Interviewer: How does a binder cover a protein surface where greasy and aromatic side chains lie among charged ones? That is the problem posed by this site on a bacterial CoA-binding domain-containing protein.

The target sequence is: MNVSDSEIKSLLQSYKSITVYGLSHDPSKPSHYVPVFIREKGWNVLGTYPKEHNVGSFPIFKNLNEIPKEDRKFIDVFRSSDKIPEVVDEIIALGGTEVLWLQLGISHPEAEKKAEDAGIKVVSNRCLIIEYNRFF

The starting binder, a nanobody, is: QVQLQESGGGLVQAGGSLRLSCAASGTISSIALEGWYRQAPGKERELVAGIFSDGRLFYADSVKSRFTISRDNAKNTVYLQMNSLKPEDTAVYYCAAILVGPTVKFYWGQGTQVTVSS

Folding the sequences together gives this model.
Amino acid sequence: MNVSDSEIKSLLQSYKSITVYGLSHDPSKPSHYVPVFIREKGWNVLGTYPKEHNVGSFPIFKNLNEIPKEDRKFIDVFRSSDKIPEVVDEIIALGGTEVLWLQLGISHPEAEKKAEDAGIKVVSNRCLIIEYNRFF
Amino acid sequence: QVQLQESGGGLVQAGGSLRLSCAASGTISSIALEGWYRQAPGKERELVAGIFSDGRLFYADSVKSRFTISRDNAKNTVYLQMNSLKPEDTAVYYCAAILVGPTVKFYWGQGTQVTVSS
Repeated sequence: MNVSDSEIKSLLQSYKSITVYGLSHDPSKPSHYVPVFIREKGWNVLGTYPKEHNVGSFPIFKNLNEIPKEDRKFIDVFRSSDKIPEVVDEIIALGGTEVLWLQLGISHPEAEKKAEDAGIKVVSNRCLIIEYNRFF
Repeated sequence: QVQLQESGGGLVQAGGSLRLSCAASGTISSIALEGWYRQAPGKERELVAGIFSDGRLFYADSVKSRFTISRDNAKNTVYLQMNSLKPEDTAVYYCAAILVGPTVKFYWGQGTQVTVSS
């Protein structure tokens, strides 16, 4: 489901902390250079990755539940579309998430609707760098 | 530094086709994503199509199946083939690139006008 331009712009102005689900240490991948871009915009950036503890200067946690609720209101996901249902189940069970952002090439309509029904604003198939440069 | 030069815009009747070109020069090896944006009068620029350095392709829903992005690596040129054009495709089309180095930078071309008459 697509959100309006005004909603996306508002989301990008309303948050200053973001959790990157699947933050990569490989600088050639969007799952690394997008977090770098967002940090350069002054955001507090944290990440999760199953096997990595540190990626450059980013705080990386194995599991989402290790991140304080105030730092995971806005979750940016770099996981394949087939993994999104389990991500959505996890964020609903933990509570406190307000925005779920699925990066470019990632969407799962059924899981997205489940997140929306739980009160989470969903943006899918969008690149944060691209959206920032559209509006700012 | 990267310089982006668009060409191929113009006036075309609805249902027609155009092919836009974006030639890149400079530090080409650092480009992670190249794409096409468009800006209609009074609107924000919107993503039309993109191609990652690994070859993955992306399209806006409004142009899916009608537009095709491709790259000729030998010429450092990205193309946007636009078929079945509609008046609502009228916009200035900008080539854009994301460069990854010590910092992440975003570059625009100067734009090329596409006008689709009914």

Designer: The structures and binding effects here are all computed, not measured. Numbering runs sequentially along each chain rather than by an antibody scheme. Each step modifies the template, meaning the best design so far.

Interviewer: Does A32I+F58K compromise recognition of the target?

Designer: Yes, predicted recognition is compromised, so the template stays. A32 in the binder's CDR1 loop rests against target Y33, and F58 in CDR2 against target L104 and G105. The variant cannot be placed reliably, leaving the cause open.

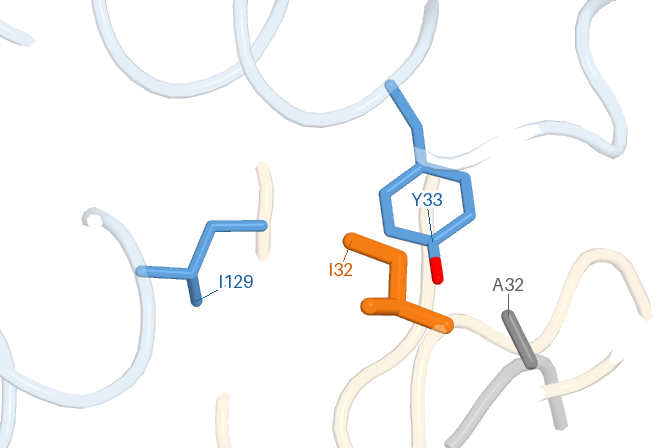
A32I overlaid on the template's pose, with the old side chain gray, the new one orange, and target Y33 and I129 blue. Throughout, dashed lines are the polar contacts of just the one model drawn; the text follows the consensus of the predictions, so the two can differ.

Interviewer: Can you help me understand how F52V+Y59W affects recognition?

Designer: Predicted recognition looks essentially the same, and neither replacement is kept. In CDR2, shrinking F52 removes its contact with target L104, while position 59 makes no lasting contact either way. That F52 contact may be dispensable.

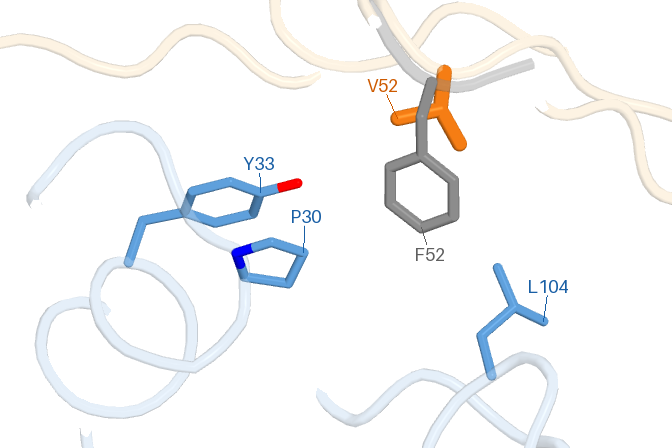
F52V with target P30, Y33 and L104.

Interviewer: With L33R+V100F, would the complex be more or less stable?

Designer: Less stable, by prediction, so both are dropped. Binder L33 lies against target I130, and V100 in CDR3 against target Y33. Arginine may suit that greasy neighbour poorly, but there is no dependable structure to show it.

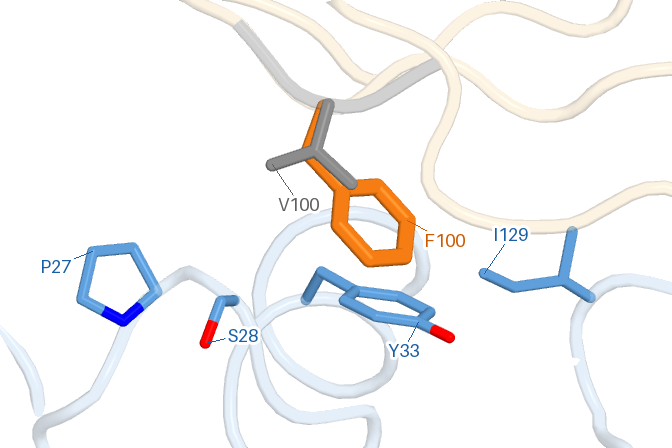
V100F overlaid on the template's pose, with target P27, S28, Y33 and I129.

Interviewer: Verdict on F52L+V104A?

Designer: Detrimental in the prediction, and not kept. Binder F52 meets target L104, while V104 in CDR3 nestles against target Y33, V36 and F37. Alanine might underfill that patch, though the variant's placement is uncertain.

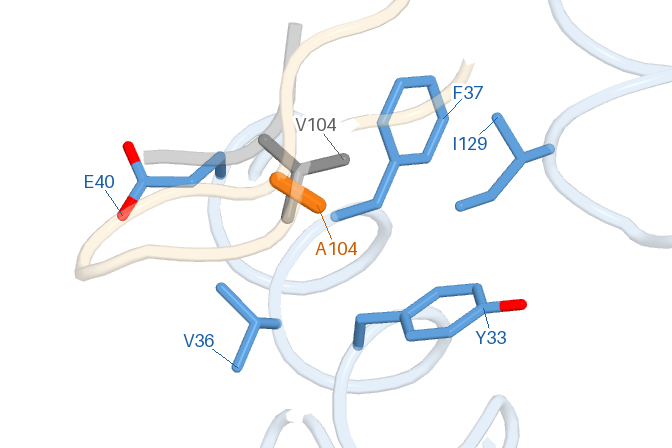
V104A with target Y33, V36, F37 and E40.

Interviewer: Could I98L+T103S weaken the interaction?

Designer: Unlikely; it is predicted to strengthen it greatly, and this becomes the template. In CDR3, L98 keeps the contact with target I129 and adds target Y33, while S103 only grazes target E40, where threonine packed. Framework Y37 and R45 gain hydrogen bonds to the backbone of target I130 and N133, respectively, and R45 settles against target R134. Leucine's branching may seat the binder better, but the two replacements share the credit.

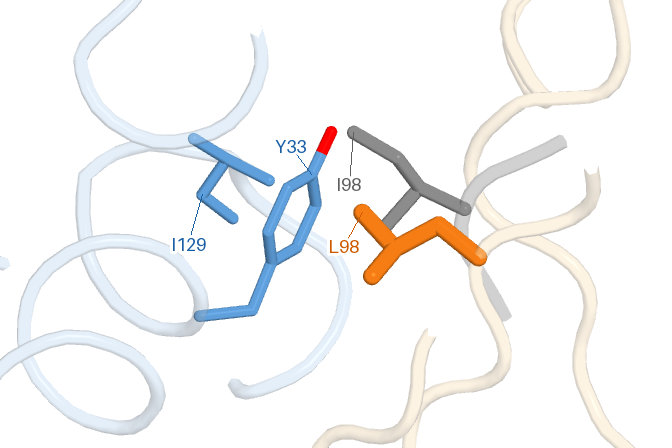
I98L with target Y33 and I129.

Interviewer: Does A32Y+S103H compromise recognition?

Designer: Yes, severely in the prediction, so the template stands. Binder A32 touches target Y33 and S103 skims target E40. Larger rings might crowd these spots, but no trustworthy arrangement emerges.

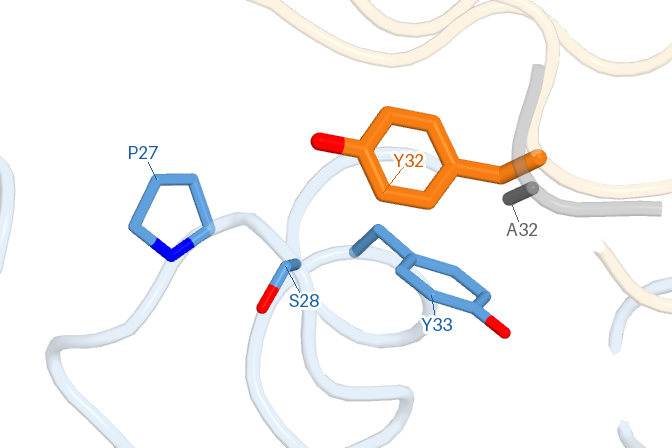
A32Y with target P27, S28 and Y33.

Interviewer: What does A32R+V104M do to recognition?

Designer: Predicted recognition suffers greatly, and neither is kept. Binder A32 and V104 both meet target Y33, and the V104 backbone hydrogen-bonds to target E40. Longer side chains may not fit, although their contacts are unresolved.

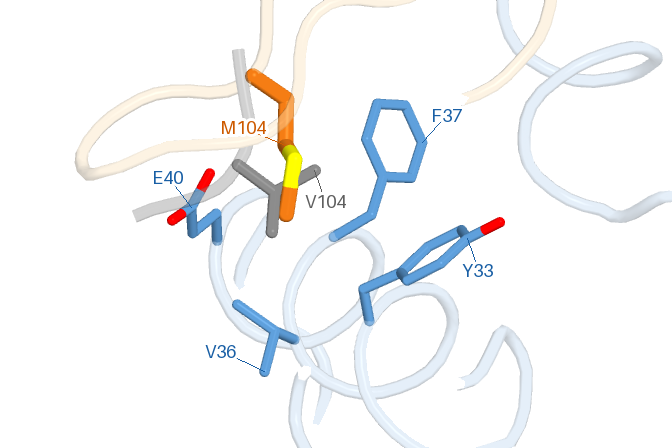
V104M with target Y33, V36, F37 and E40.

Interviewer: If A32M+V104Y went in, would the complex be more or less stable?

Designer: Much less stable, as modelled, so the template is unchanged. The same two compact residues beside target Y33 grow, again without a reliable pose. Crowding is plausible at either position.

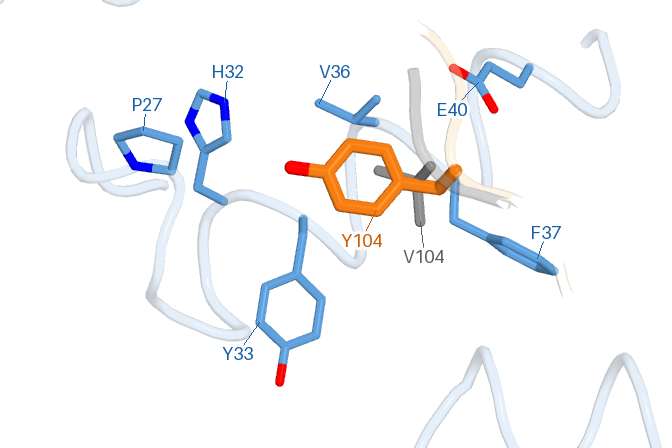
V104Y with target Y33, V36, F37 and E40.

Interviewer: Verdict on E34M?

Designer: Beneficial for predicted binding, and it joins the template. Neither residue at this CDR1 position touches the target consistently, so contacts do not explain the gain. Removing a charge near the binding face might help, or methionine might support the binder's own packing.

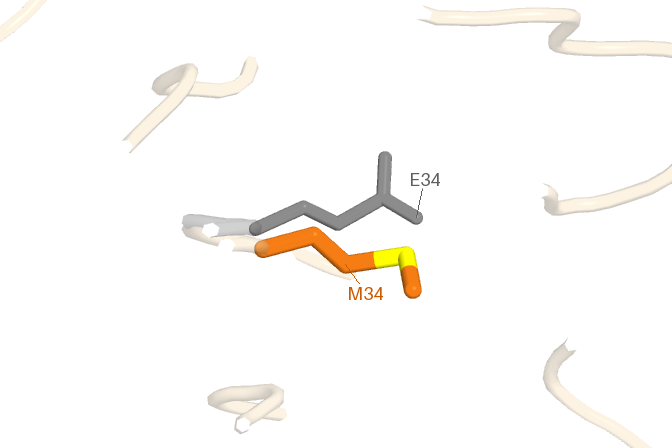
E34M, with no target residue close enough to be drawn.

Interviewer: Could L98D+V104F weaken the interaction?

Designer: Yes, it is expected to weaken it sharply, and both are discarded. Binder L98 covers target Y33 and I129, where a carboxylate would be costly to bury, and phenylalanine may overfill valine's place by target V36 and F37. Without a credible pose, both ideas remain inferences.

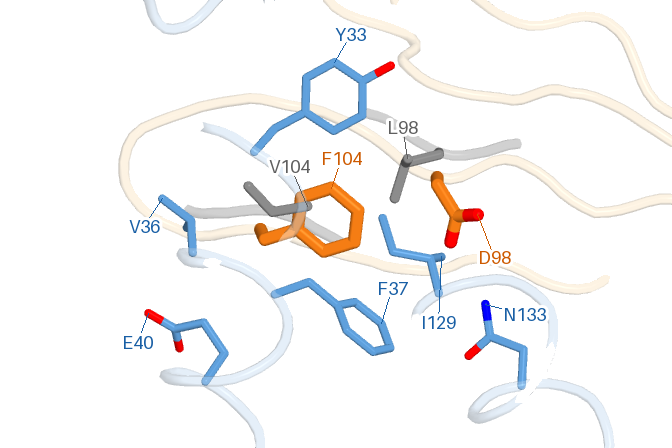
L98D+V104F with target Y33, V36, F37 and I129.

Interviewer: Does V100L+P102E compromise recognition?

Designer: No, predicted recognition improves, and both enter the template. In CDR3, L100 leans on target Y33 as valine did, and E102, like proline, scarcely reaches target E40. These unchanged contacts reveal neither the reason nor which replacement matters.

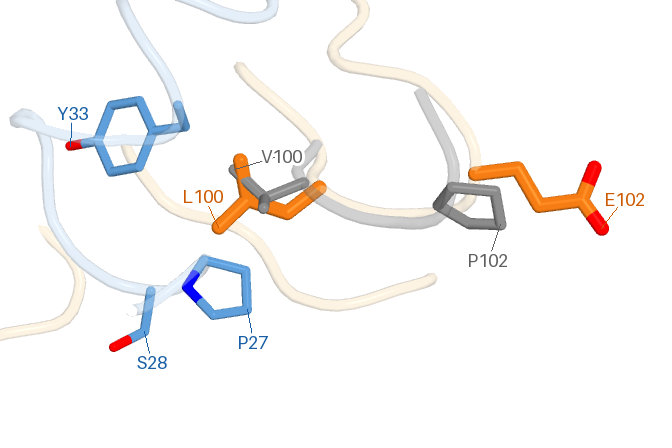
V100L+P102E with target P27, S28 and Y33.

Interviewer: How does L33D+S103R affect recognition?

Designer: Recognition suffers badly in the prediction, so neither carries forward. Binder position 33 trades packing against target I130 for a hydrogen bond to target Y33, while R103, like serine, only brushes target E40. The binder shifts, losing its A32 contact with target Y33 and its Y37 hydrogen bond to target I130. One new polar bond apparently cannot repay those losses.

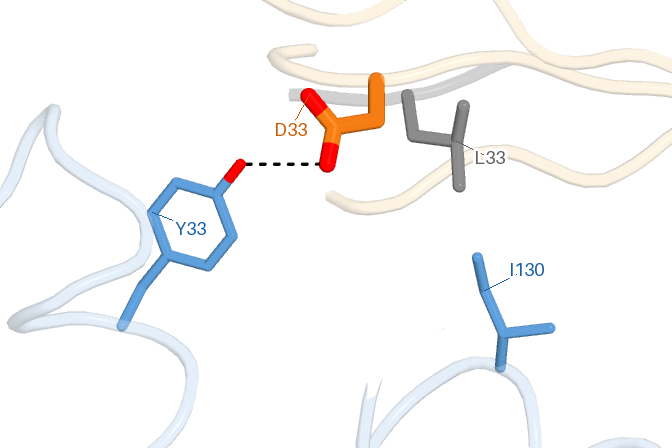
L33D with target Y33 and I130.

Interviewer: Would L98V+V104W make the complex more or less stable?

Designer: Far less stable, by computation, and the template holds. Binder L98 and V104 both adjoin target Y33. Valine may be too short at 98 and tryptophan too large at 104, but the variant has no convincing placement.

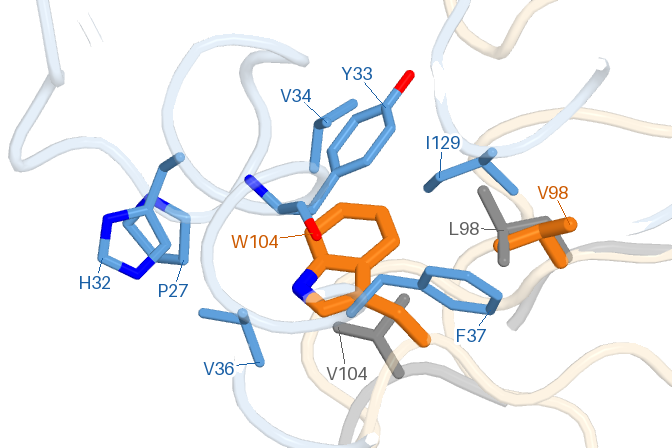
L98V+V104W overlaid on the template's pose, with target Y33, V36, F37 and I129.

Interviewer: Verdict on F52M+F58L?

Designer: Beneficial, as predicted, and this is the new template. Both phenylalanines lie against target L104. L58 preserves that contact, while M52 lightly touches target P30, Y33 and L104. Slimmer hydrophobic side chains may fit this edge more comfortably, though their separate effects are unknown.

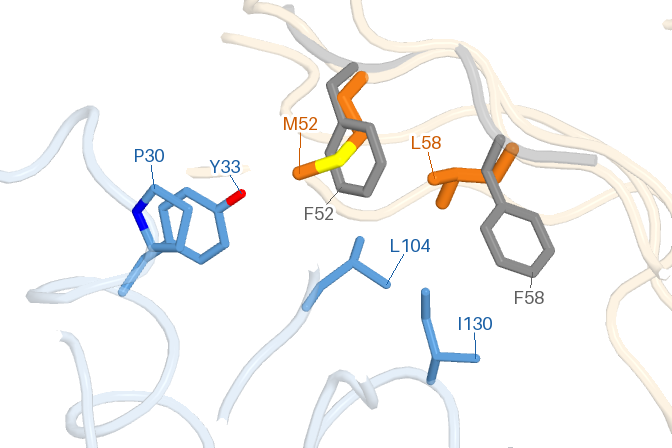
F52M+F58L with target P30, Y33, L104 and I130.

Interviewer: Could L58V+L98V weaken the interaction?

Designer: Yes, the modelled interaction weakens, so both leucines stay. Binder V58 still reaches target L104, but V98 holds only target I129 and loses target Y33. Valine seems too short to bridge the two.

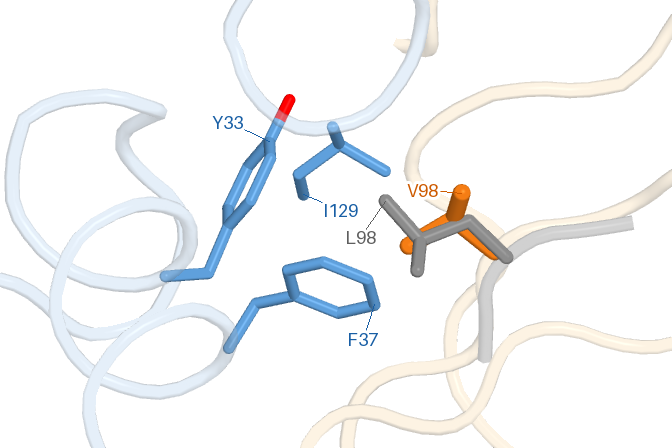
L98V with target Y33, F37 and I129.

Interviewer: Does M52W+L98V compromise recognition?

Designer: Yes, predicted recognition declines, and neither is adopted. Binder W52 replaces methionine's light touches with a hydrogen bond to target Y33 and packing against target L104 and I130. However, binder L33 loses target I130, and V98 again loses target Y33. The added contacts may come at the expense of more useful ones.

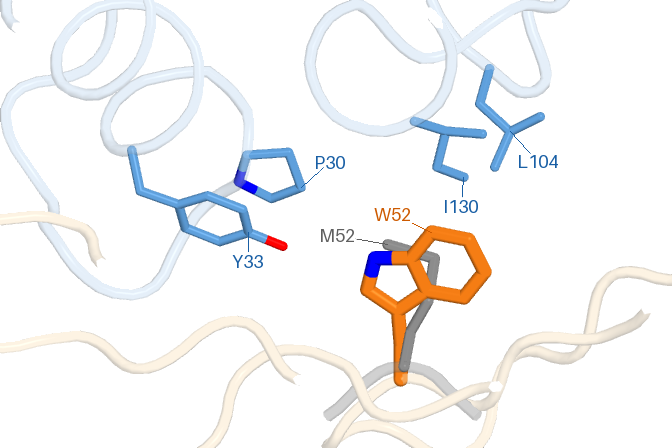
M52W with target P30, Y33, L104 and I130.

Interviewer: What is the effect of L58V+V104I on recognition?

Designer: Predicted recognition suffers greatly, so the template remains. Binder V58 retains target L104, and I104 retains target Y33, V36 and F37, plus the backbone hydrogen bond to target E40. The contacts do not explain the drop. Since L58V costs less when paired with L98V, isoleucine's extra carbon may strain a snug fit.

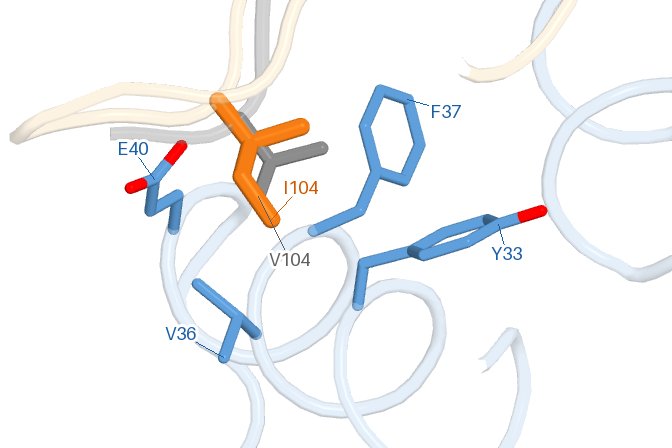
V104I with target Y33, V36, F37 and E40.

Interviewer: Which design comes out best?

Designer: The one carrying E34M+F52M+F58L+I98L+V100L+P102E+T103S, which is predicted to bind far better than the start and has a confidently modelled interface.

Its sequence is: QVQLQESGGGLVQAGGSLRLSCAASGTISSIALMGWYRQAPGKERELVAGIMSDGRLLYADSVKSRFTISRDNAKNTVYLQMNSLKPEDTAVYYCAALLLGESVKFYWGQGTQVTVSS

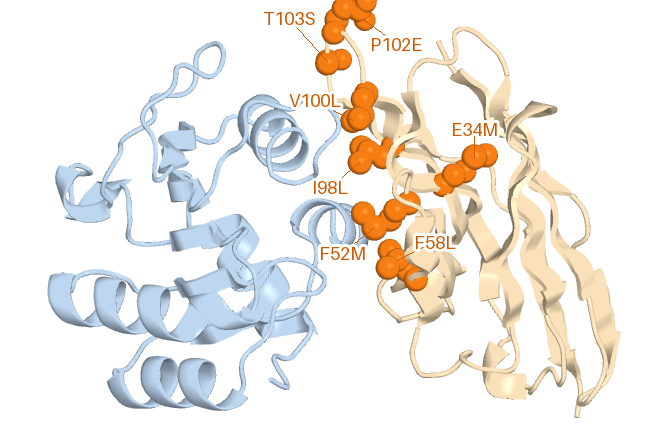
The whole final complex, with the target pale blue, the binder pale orange, and side chains that differ from the start as orange spheres.

Interviewer: What does this target want from a binder?

Designer: The predictions favor closely sized hydrophobic side chains around target Y33: alanine at binder position 32, leucines at 98 and 100, and valine at 104. L98 bridges to target I129, while V104 also meets target V36, F37 and E40. Binder L33 and L47 cover target I130, and L58 covers target L104, with a flexible methionine nearby at 52. Methionine is also favored over glutamate at binder position 34.

The framework supplies polar anchors. Y37 and R45 hydrogen-bond to the target, and E44 forms a salt bridge with target K9, while framework W108 and CDR3 F106 rest against target N133. None of these is varied, so their importance is inferred from structure.

The predictions disfavor designs that enlarge binder position 32, resize 104, shorten 98, or put charge at 33, 58 or 98. Each of those warnings comes from paired replacements, so they are patterns rather than isolated effects.